# Fitting a nanobody to tryptophans and charged strands

Tryptophan rings favor nonpolar cover, while charged groups and exposed backbone need polar partners to replace the water they lose on binding. This site on a DUF6504 domain-containing protein from Alicyclobacillus posed both problems, with helical tryptophans beside strands bearing glutamates and arginines. All structures and effects on binding here were computed, not measured.

Target sequence: MTRLVHRPIIVTETMPDTGAPAVFIDRGHKHVVKTVLDRWIESGKWWEGERYRTVYRVMTDTLAIYELELQGGKWTLYRVYD

Starting nanobody: QVQLQESGGGLVQAGGSLRLSCAASGRFKLTSHPGWFRQAPGTEREFVAAILARIYITYYADSVKGRFTISIDKAKNTVYLQMNSLKPEDTAVYYCAALERGHGGRMPIYWGQGTQVTVSS

The predicted pose of the binder on its target:
């Protein structure tokens, strides 16, 4: 079961080699990424000039799975797997 | 290597309906925002509709909202445009467009050859 959230988050640490999120804050709670499960690029509304976004599916130290996206320097929590 | 093939155009009376299809072939997968554009003589190509294939979010130009419906069949690698309540001003060549999932921040746009839609009064 998944839920679309699309909520701004703060990524406080990224992985040096890839830029993937390592630690993020959502609703004041710290989440530590243990595994990057997948990474892909998805278009924005290209007919309006919107930039592409990079999407990371990650698993945290609590075994939760999230999709985090980066667009134009801004991170959002896109999807929660529950 | 990438081929987008439109079909379903034709001549129809005002108030009528047409269903356009755009099949992608080869190793091309319809991802991100495949969509439809149209161009009437003497005008620039304009956006009609798009669908974010992964989660089925749809987008429409204001001029077609409520009359046109975009959909996708991922198993057939095909995007559709159902056009209802057609008006003479909908007369145009309709083009399918899609982006390939890219690397390095590029997502090249691929266009079909177009299919003519003519709406008579």
């Amino acid at each position: 079961m998944t839920r679309l959230v699309h909520r701004p988050i703060i990524v406080t640490e990224t992985m040096p080699d890839t830029g993937a999120p390592a630690v993020f804050i959502d609703r004041g709670h710290k989440h530590v990424v243990k595994t990057v499960l997948d990474r892909w690029i998805e278009s924005g509304k290209w007919w309006e000039g919107e930039r592409y976004r990079t999407v990371y599916r990650v698993m945290t130290d609590t075994l939760a799975i999230y999709e985090l996206e980066l667009q134009g320097g801004k991170w959002t929590l896109y999807r929660v797997y529950d | 290597q990438v081929q987008l093939q439109e079909s379903g155009g034709g001549l129809v009376q005002a108030g009528g309906s047409l269903r356009l299809s755009c099949a992608a072939s080869g190793r091309f997968k319809l991802t991100s925002h495949p969509g439809w554009f149209r161009q009437a003589p003497g005008t620039e190509r304009e956006f009609v509709a798009a669908i974010l294939a992964r989660i089925y979010i749809t987008y429409y130009a204001d001029s077609v909202k409520g009359r046109f419906t975009i959909s996708i069949d991922k198993a057939k690698n095909t995007v559709y445009l159902q056009m209802n309540s057609l008006k003479p001003e909908d007369t145009a060549v309709y083009y399918c467009a899609a982006l390939e999932r890219g690397h390095g921040g590029r997502m090249p746009i691929y266009w079909g050859q177009g299919t003519q839609v003519t709406v008579s009064s």

Numbering runs sequentially along each chain rather than following an antibody scheme. CDR1, CDR2 and CDR3 are the nanobody's binding loops.

## Round 1: valine in place of Leu52

The binder's Leu52, in CDR2, rested against the target's Glu42. Relative to the starting design, valine greatly weakened the predicted association. No reliable complex emerged, and the substitution was dropped. The shorter side chain may have fallen short of Glu42.

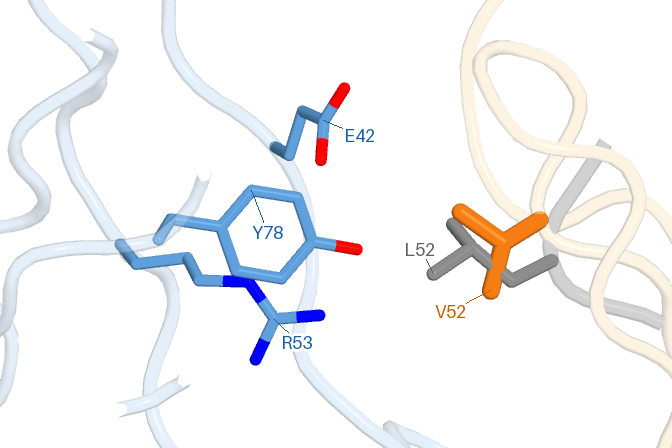
Valine in place of Leu52 near the target's Glu42, Arg53 and Tyr78, with the old side chain gray, the new one orange and target residues blue. Throughout, dashed lines are the polar contacts of just the one model drawn; a bond that most other predictions lack is treated as absent in the text.

## Round 2: aspartate in place of Ile55

Ile55, also in CDR2, lay against the target's Leu4 and Tyr78. The change seemed to help predicted binding and was carried forward. Aspartate kept both contacts and added a hydrogen bond to Tyr78. Its negative charge probably also suited a spot near the target's Arg79.

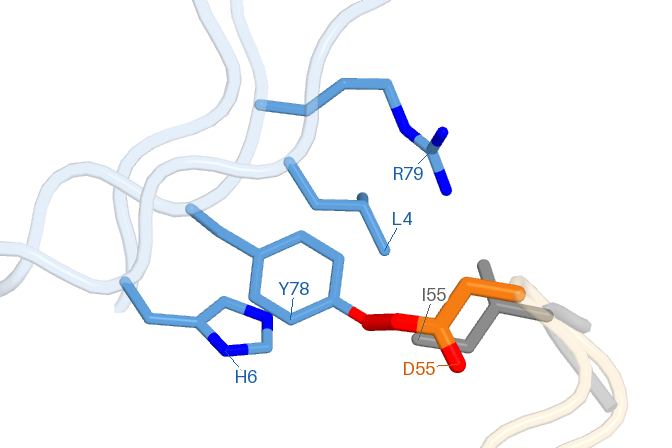
Aspartate in place of Ile55, with the target's Leu4, His6, Tyr78 and Arg79.

## Round 3: serine in place of His33, tyrosine in place of Ile109

His33 in CDR1 hydrogen-bonded to the target's Ser43, Gly44 and Trp46 and leaned on Gly44 and Trp47. Ile109 in CDR3 touched Trp46. The pair sharply weakened computed binding and was discarded. Tyrosine still met Trp46, but serine lost the Ser43 bonds and the ring's packing, a plausible cause that this pairing could not isolate.

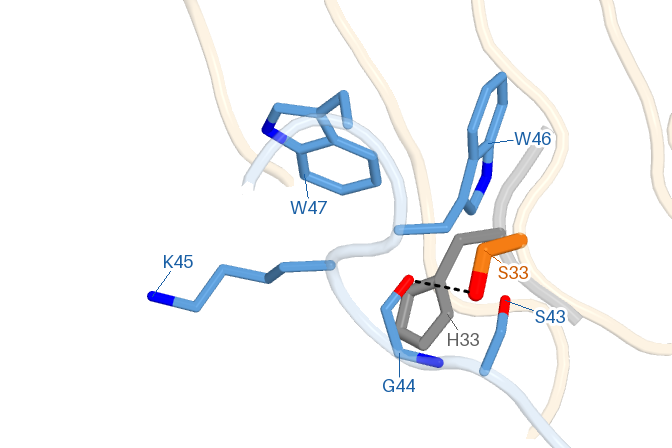
Serine in place of His33, with the target's Ser43 through Trp47.

## Round 4: tyrosine in place of Asp55

The binder's Asp55 touched the target's Leu4 and hydrogen-bonded to Tyr78. With tyrosine, the modelled hold loosened, so aspartate stayed. The ring reached further, touching the target's Arg79 and hydrogen-bonding to Glu67, but the binder's Arg54 lost its salt bridges to Glu67 and Glu69. The new contacts apparently did not repay those losses.

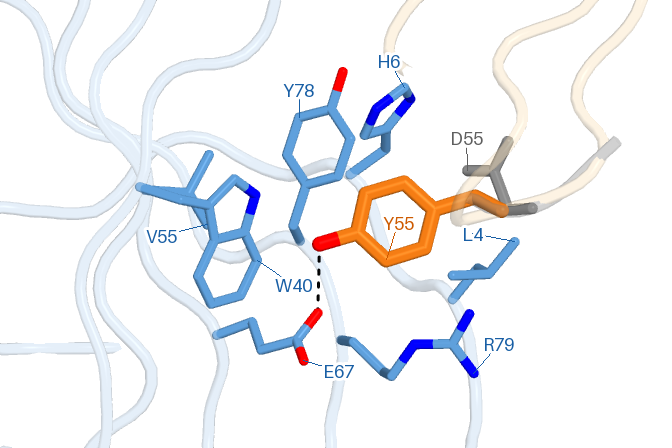
Tyrosine in place of Asp55, with target residues including Glu67, Tyr78 and Arg79.

## Round 5: leucine in place of His33, phenylalanine in place of Gly105

His33 bonded along the target's Ser43 to Trp46 stretch, while Gly105 in CDR3 only grazed the target's Ile41 and Tyr52. This variant was predicted to bind much worse and was set aside. It had no dependable placement. Leucine cannot form side-chain hydrogen bonds and phenylalanine adds considerable bulk, so either could have been responsible.

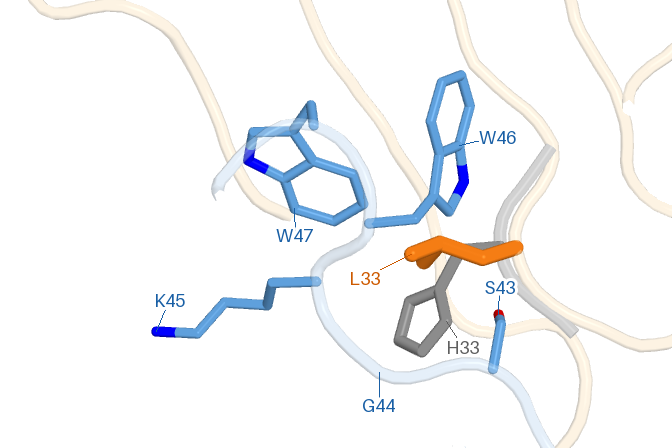
Leucine in place of His33, overlaid on the earlier pose beside the target's Ser43 through Trp47.

## Round 6: serine in place of His33

This time the binder's His33, with its bonds and packing from the target's Ser43 to Trp47, changed alone. Scoring suggested far poorer binding, and histidine stayed. Serine hydrogen-bonded to Ser43, Gly44 and Trp46, but lost the bonds to Ser43's backbone and the packing on Gly44 and Trp47. The binder's Arg54 also lost its salt bridge to the target's Glu42. A small polar group apparently could not replace a ring that both bonded and filled space.

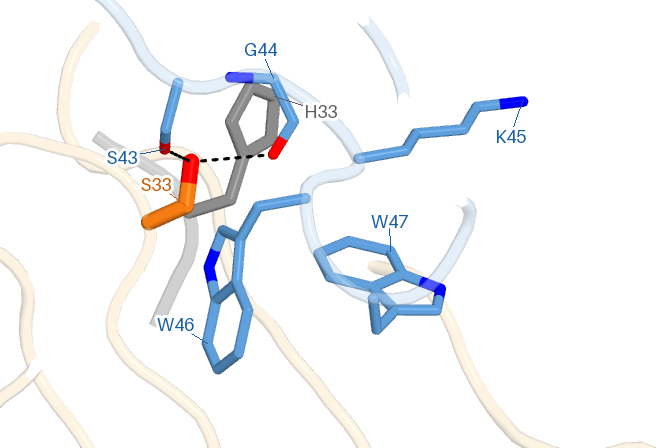
Serine alone in place of His33, with the target's Ser43 through Trp47.

## Round 7: phenylalanine in place of Leu52, tyrosine in place of Arg101

The binder's Leu52 touched the target's Glu42, while Arg101 in CDR3 by now had no stable partner. The pair strengthened the predicted association, giving a new best design so far. Phenylalanine kept the Glu42 contact, and tyrosine settled against the target's Ile41 and Glu42. The binder's Thr31 gained a backbone hydrogen bond with the target's Ser43, and Asp55 formed a salt bridge with the target's Arg79. The rings may have covered the strand better, though their contributions could not be separated.

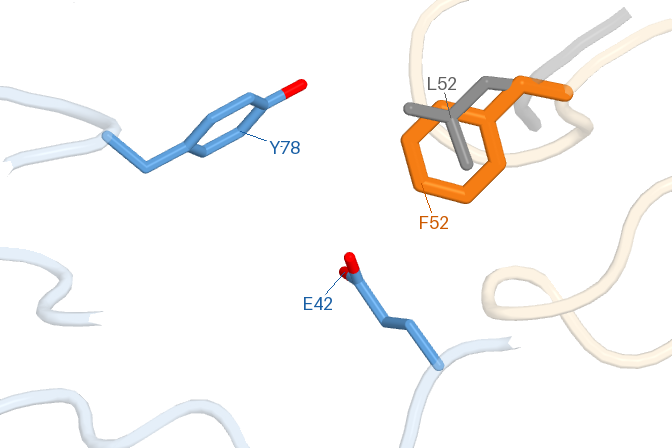
Phenylalanine in place of Leu52, with the target's Glu42 and Tyr78.

## Round 8: arginine in place of His103

His103 in CDR3 made no lasting contact with the target. The change seemed to do essentially nothing for predicted binding and was not kept. Arginine found no partner either, suggesting that this position lay outside the interface.

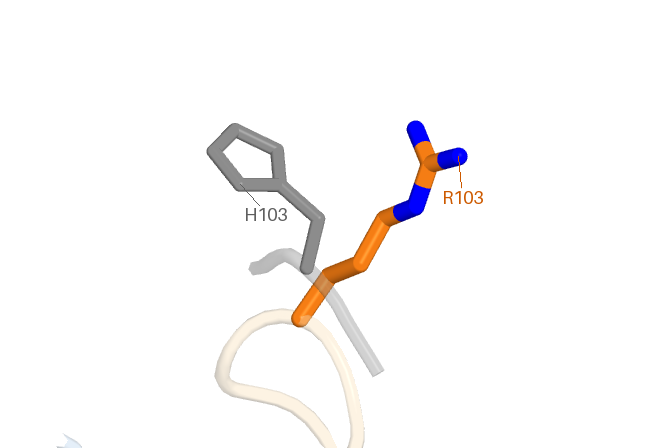
Arginine in place of His103, with no target residue close enough to draw.

## Round 9: valine in place of Phe52, arginine in place of Met107

The binder's Phe52 lay against the target's Glu42, and Met107 in CDR3 against Ser43. Together the substitutions severely weakened modelled binding and were dropped. The complex could not be placed with confidence. Valine had already done this alone in round 1, so arginine's effect remained unknown.

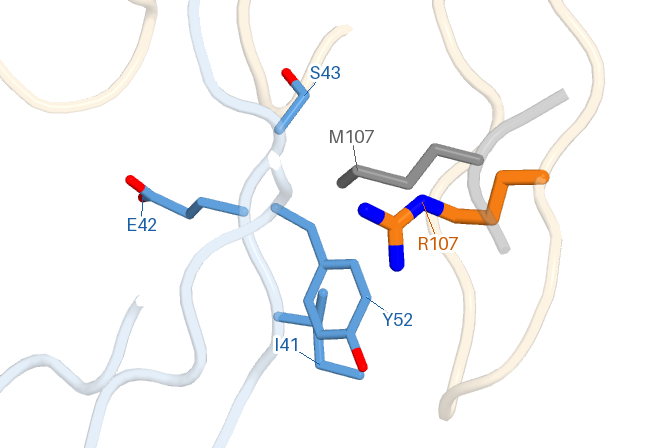
Arginine in place of Met107, with the target's Ile41, Glu42, Ser43 and Tyr52.

## Round 10: leucines in place of Ala50 and Tyr59

Both CDR2 residues touched the target's Trp47, and Tyr59 also met Lys45. With the leucines, the predicted hold loosened greatly, and neither was kept. No convincing pose remained. Enlarging alanine may have crowded the tryptophan, or removing the tyrosine ring may have uncovered it.

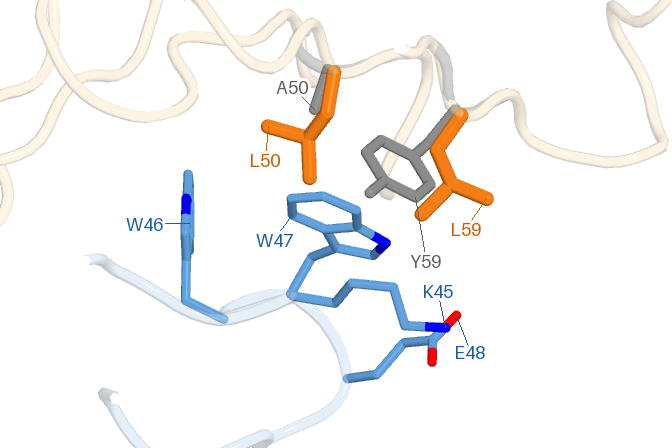
Leucines in place of Ala50 and Tyr59, overlaid on the earlier pose beside the target's Lys45 through Glu48.

## Round 11: asparagine in place of Asp55

The binder's Asp55 now bonded to both Tyr78 and Arg79 of the target. The asparagine variant probably bound far worse, by computation, and was discarded. It held no steady contact. Because asparagine is nearly the same shape but neutral, the charge was likely what mattered.

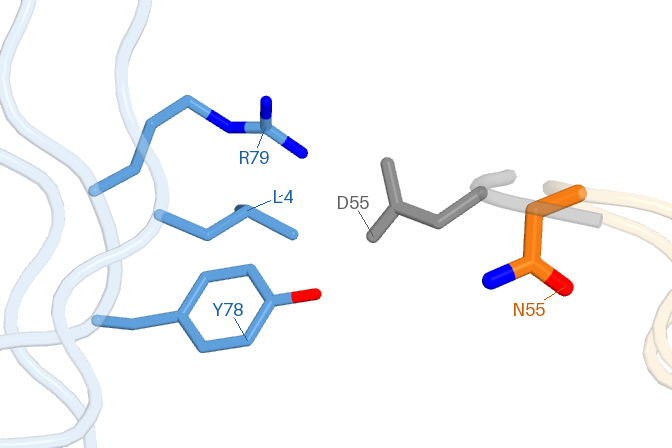
Asparagine in place of Asp55, with the target's Leu4, Tyr78 and Arg79.

## Round 12: isoleucine in place of Arg54

Arg54 in CDR2 formed salt bridges with the target's Glu42 and Glu67, despite the like-charged Arg79 nearby. Scoring isoleucine suggested much poorer binding, so arginine stayed. The model gave no trustworthy complex, plausibly because a short hydrocarbon left the glutamates without a partner.

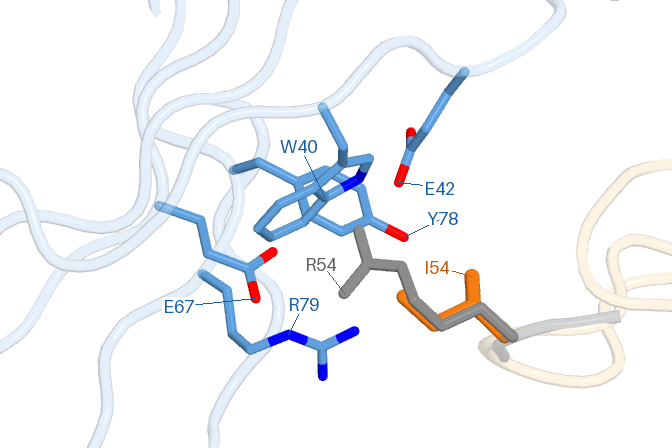
Isoleucine in place of Arg54, overlaid on the earlier pose near target residues including Glu42, Glu67 and Arg79.

## Round 13: arginines in place of His33 and Tyr101

The binder's His33 still engaged the target's Ser43, Gly44, Trp46 and Trp47, while Tyr101 covered Ile41 and Glu42. Relative to the best design so far, the arginines greatly weakened the predicted association and were dropped. No clear pose emerged. Earlier designs had tolerated Arg101, so suspicion fell mainly on losing histidine's compact ring.

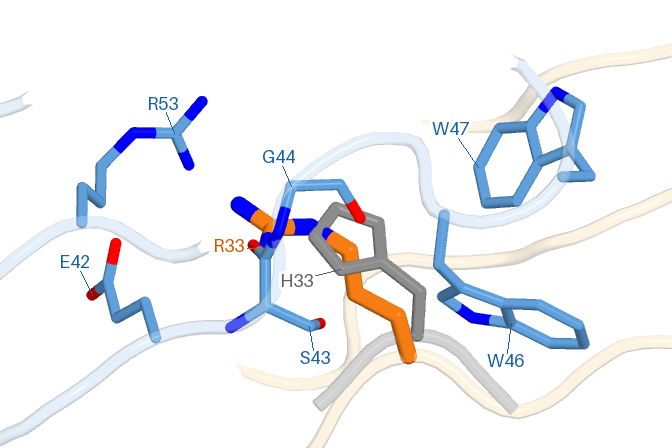
Arginine in place of His33, overlaid on the earlier pose near target residues including Ser43, Gly44, Trp46 and Trp47.

## Round 14: histidine in place of Ser32, lysine in place of Arg54

Ser32 in CDR1 just brushed the target's Ser43, and the binder's Arg54 bridged Glu42 and Glu67. The pair seemed to hurt predicted binding badly and was not kept. The binding position became uncertain. Lysine preserved the charge but may have lacked arginine's broad bonding reach, or histidine may have crowded Ser43.

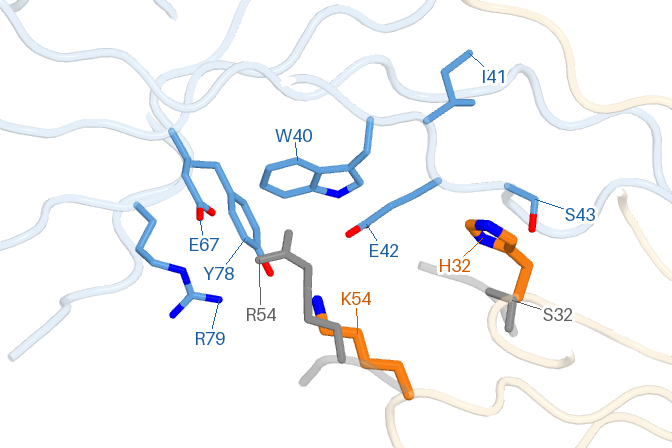
Histidine in place of Ser32 and lysine in place of Arg54, with target residues including Glu42, Ser43 and Glu67.

## Round 15: isoleucine in place of Thr31, methionine in place of Asp55

Thr31 in CDR1 touched the target's Trp40 and Glu42 and hydrogen-bonded to the backbone of Ile41 and Ser43. The binder's Asp55 held Tyr78 and Arg79. These substitutions sharply weakened computed binding and were discarded. Isoleucine made no steady contact, and methionine touched only the target's Leu4. Lost polar bonds at either position could have explained the decline.

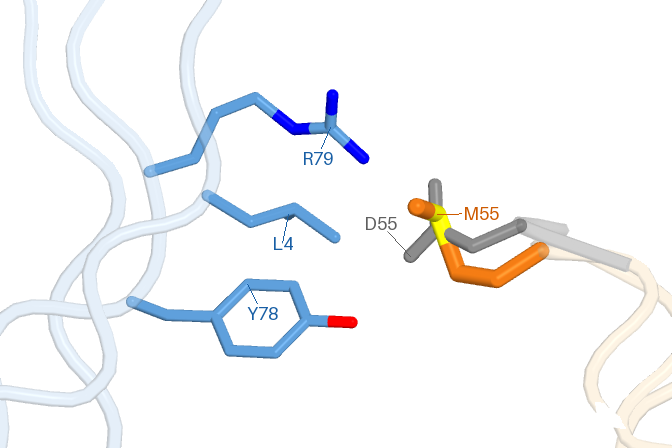
Methionine in place of Asp55, with the target's Leu4, Tyr78 and Arg79.

## Round 16: valine in place of Leu99, lysine in place of Gly102

In CDR3, Leu99 rested on the target's Trp46, and Gly102 skimmed Ile41. With both substitutions, the predicted hold tightened, and they were kept. Valine still touched Trp46, while lysine had no stable partner. The binder's Ser32 regained its bond to the target's Ser43 as Thr31 lost its own. These contacts did not clearly explain the gain.

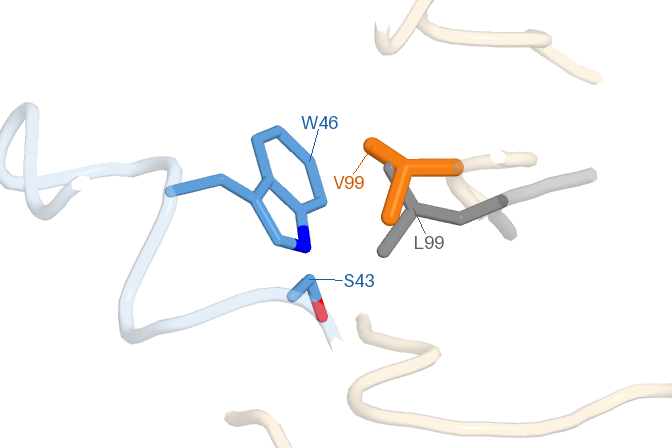
Valine in place of Leu99, with the target's Ser43 and Trp46.

## The resulting design

Round 16 gave the overall best design, carrying Phe52, Asp55, Val99, Tyr101 and Lys102. It was predicted to bind far better than the start, with a confidently modelled interface.

Final nanobody: QVQLQESGGGLVQAGGSLRLSCAASGRFKLTSHPGWFRQAPGTEREFVAAIFARDYITYYADSVKGRFTISIDKAKNTVYLQMNSLKPEDTAVYYCAAVEYKHGGRMPIYWGQGTQVTVSS

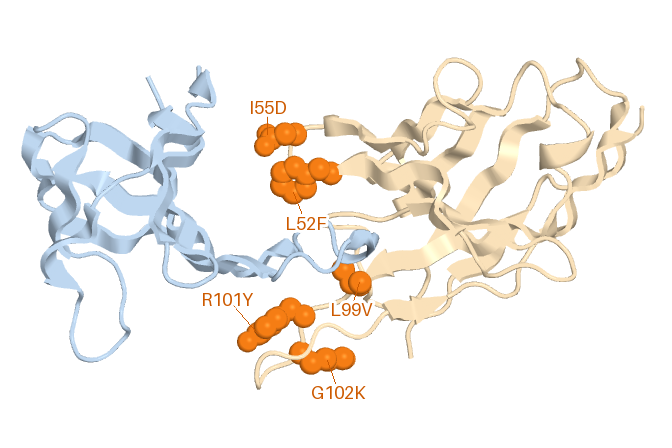
The final complex, with the target pale blue, the binder pale orange and side chains differing from the start as orange spheres.

## What this target wants

The predictions favored nonpolar and aromatic cover for the target's Trp46 and Trp47, supplied by the binder's Phe37, Phe47, Ala50, Tyr59, Ala97, Val99 and Ile109, though none was tested alone. Beside them, the target's Ser43 and Gly44 suited the binder's His33, which combined hydrogen bonding with ring packing.

Along the strands, the models favored arginine at binder position 54 for the target's Glu42 and Glu67, and aspartate at 55 for Tyr78 and Arg79. Leucine or phenylalanine worked at binder position 52, with phenylalanine favored in combination with Tyr101.

The predictions argued against replacing the binder's His33, shrinking position 52 to valine, or removing the charge at 54 or 55. Extra contacts were a poor trade when they came at the cost of salt bridges.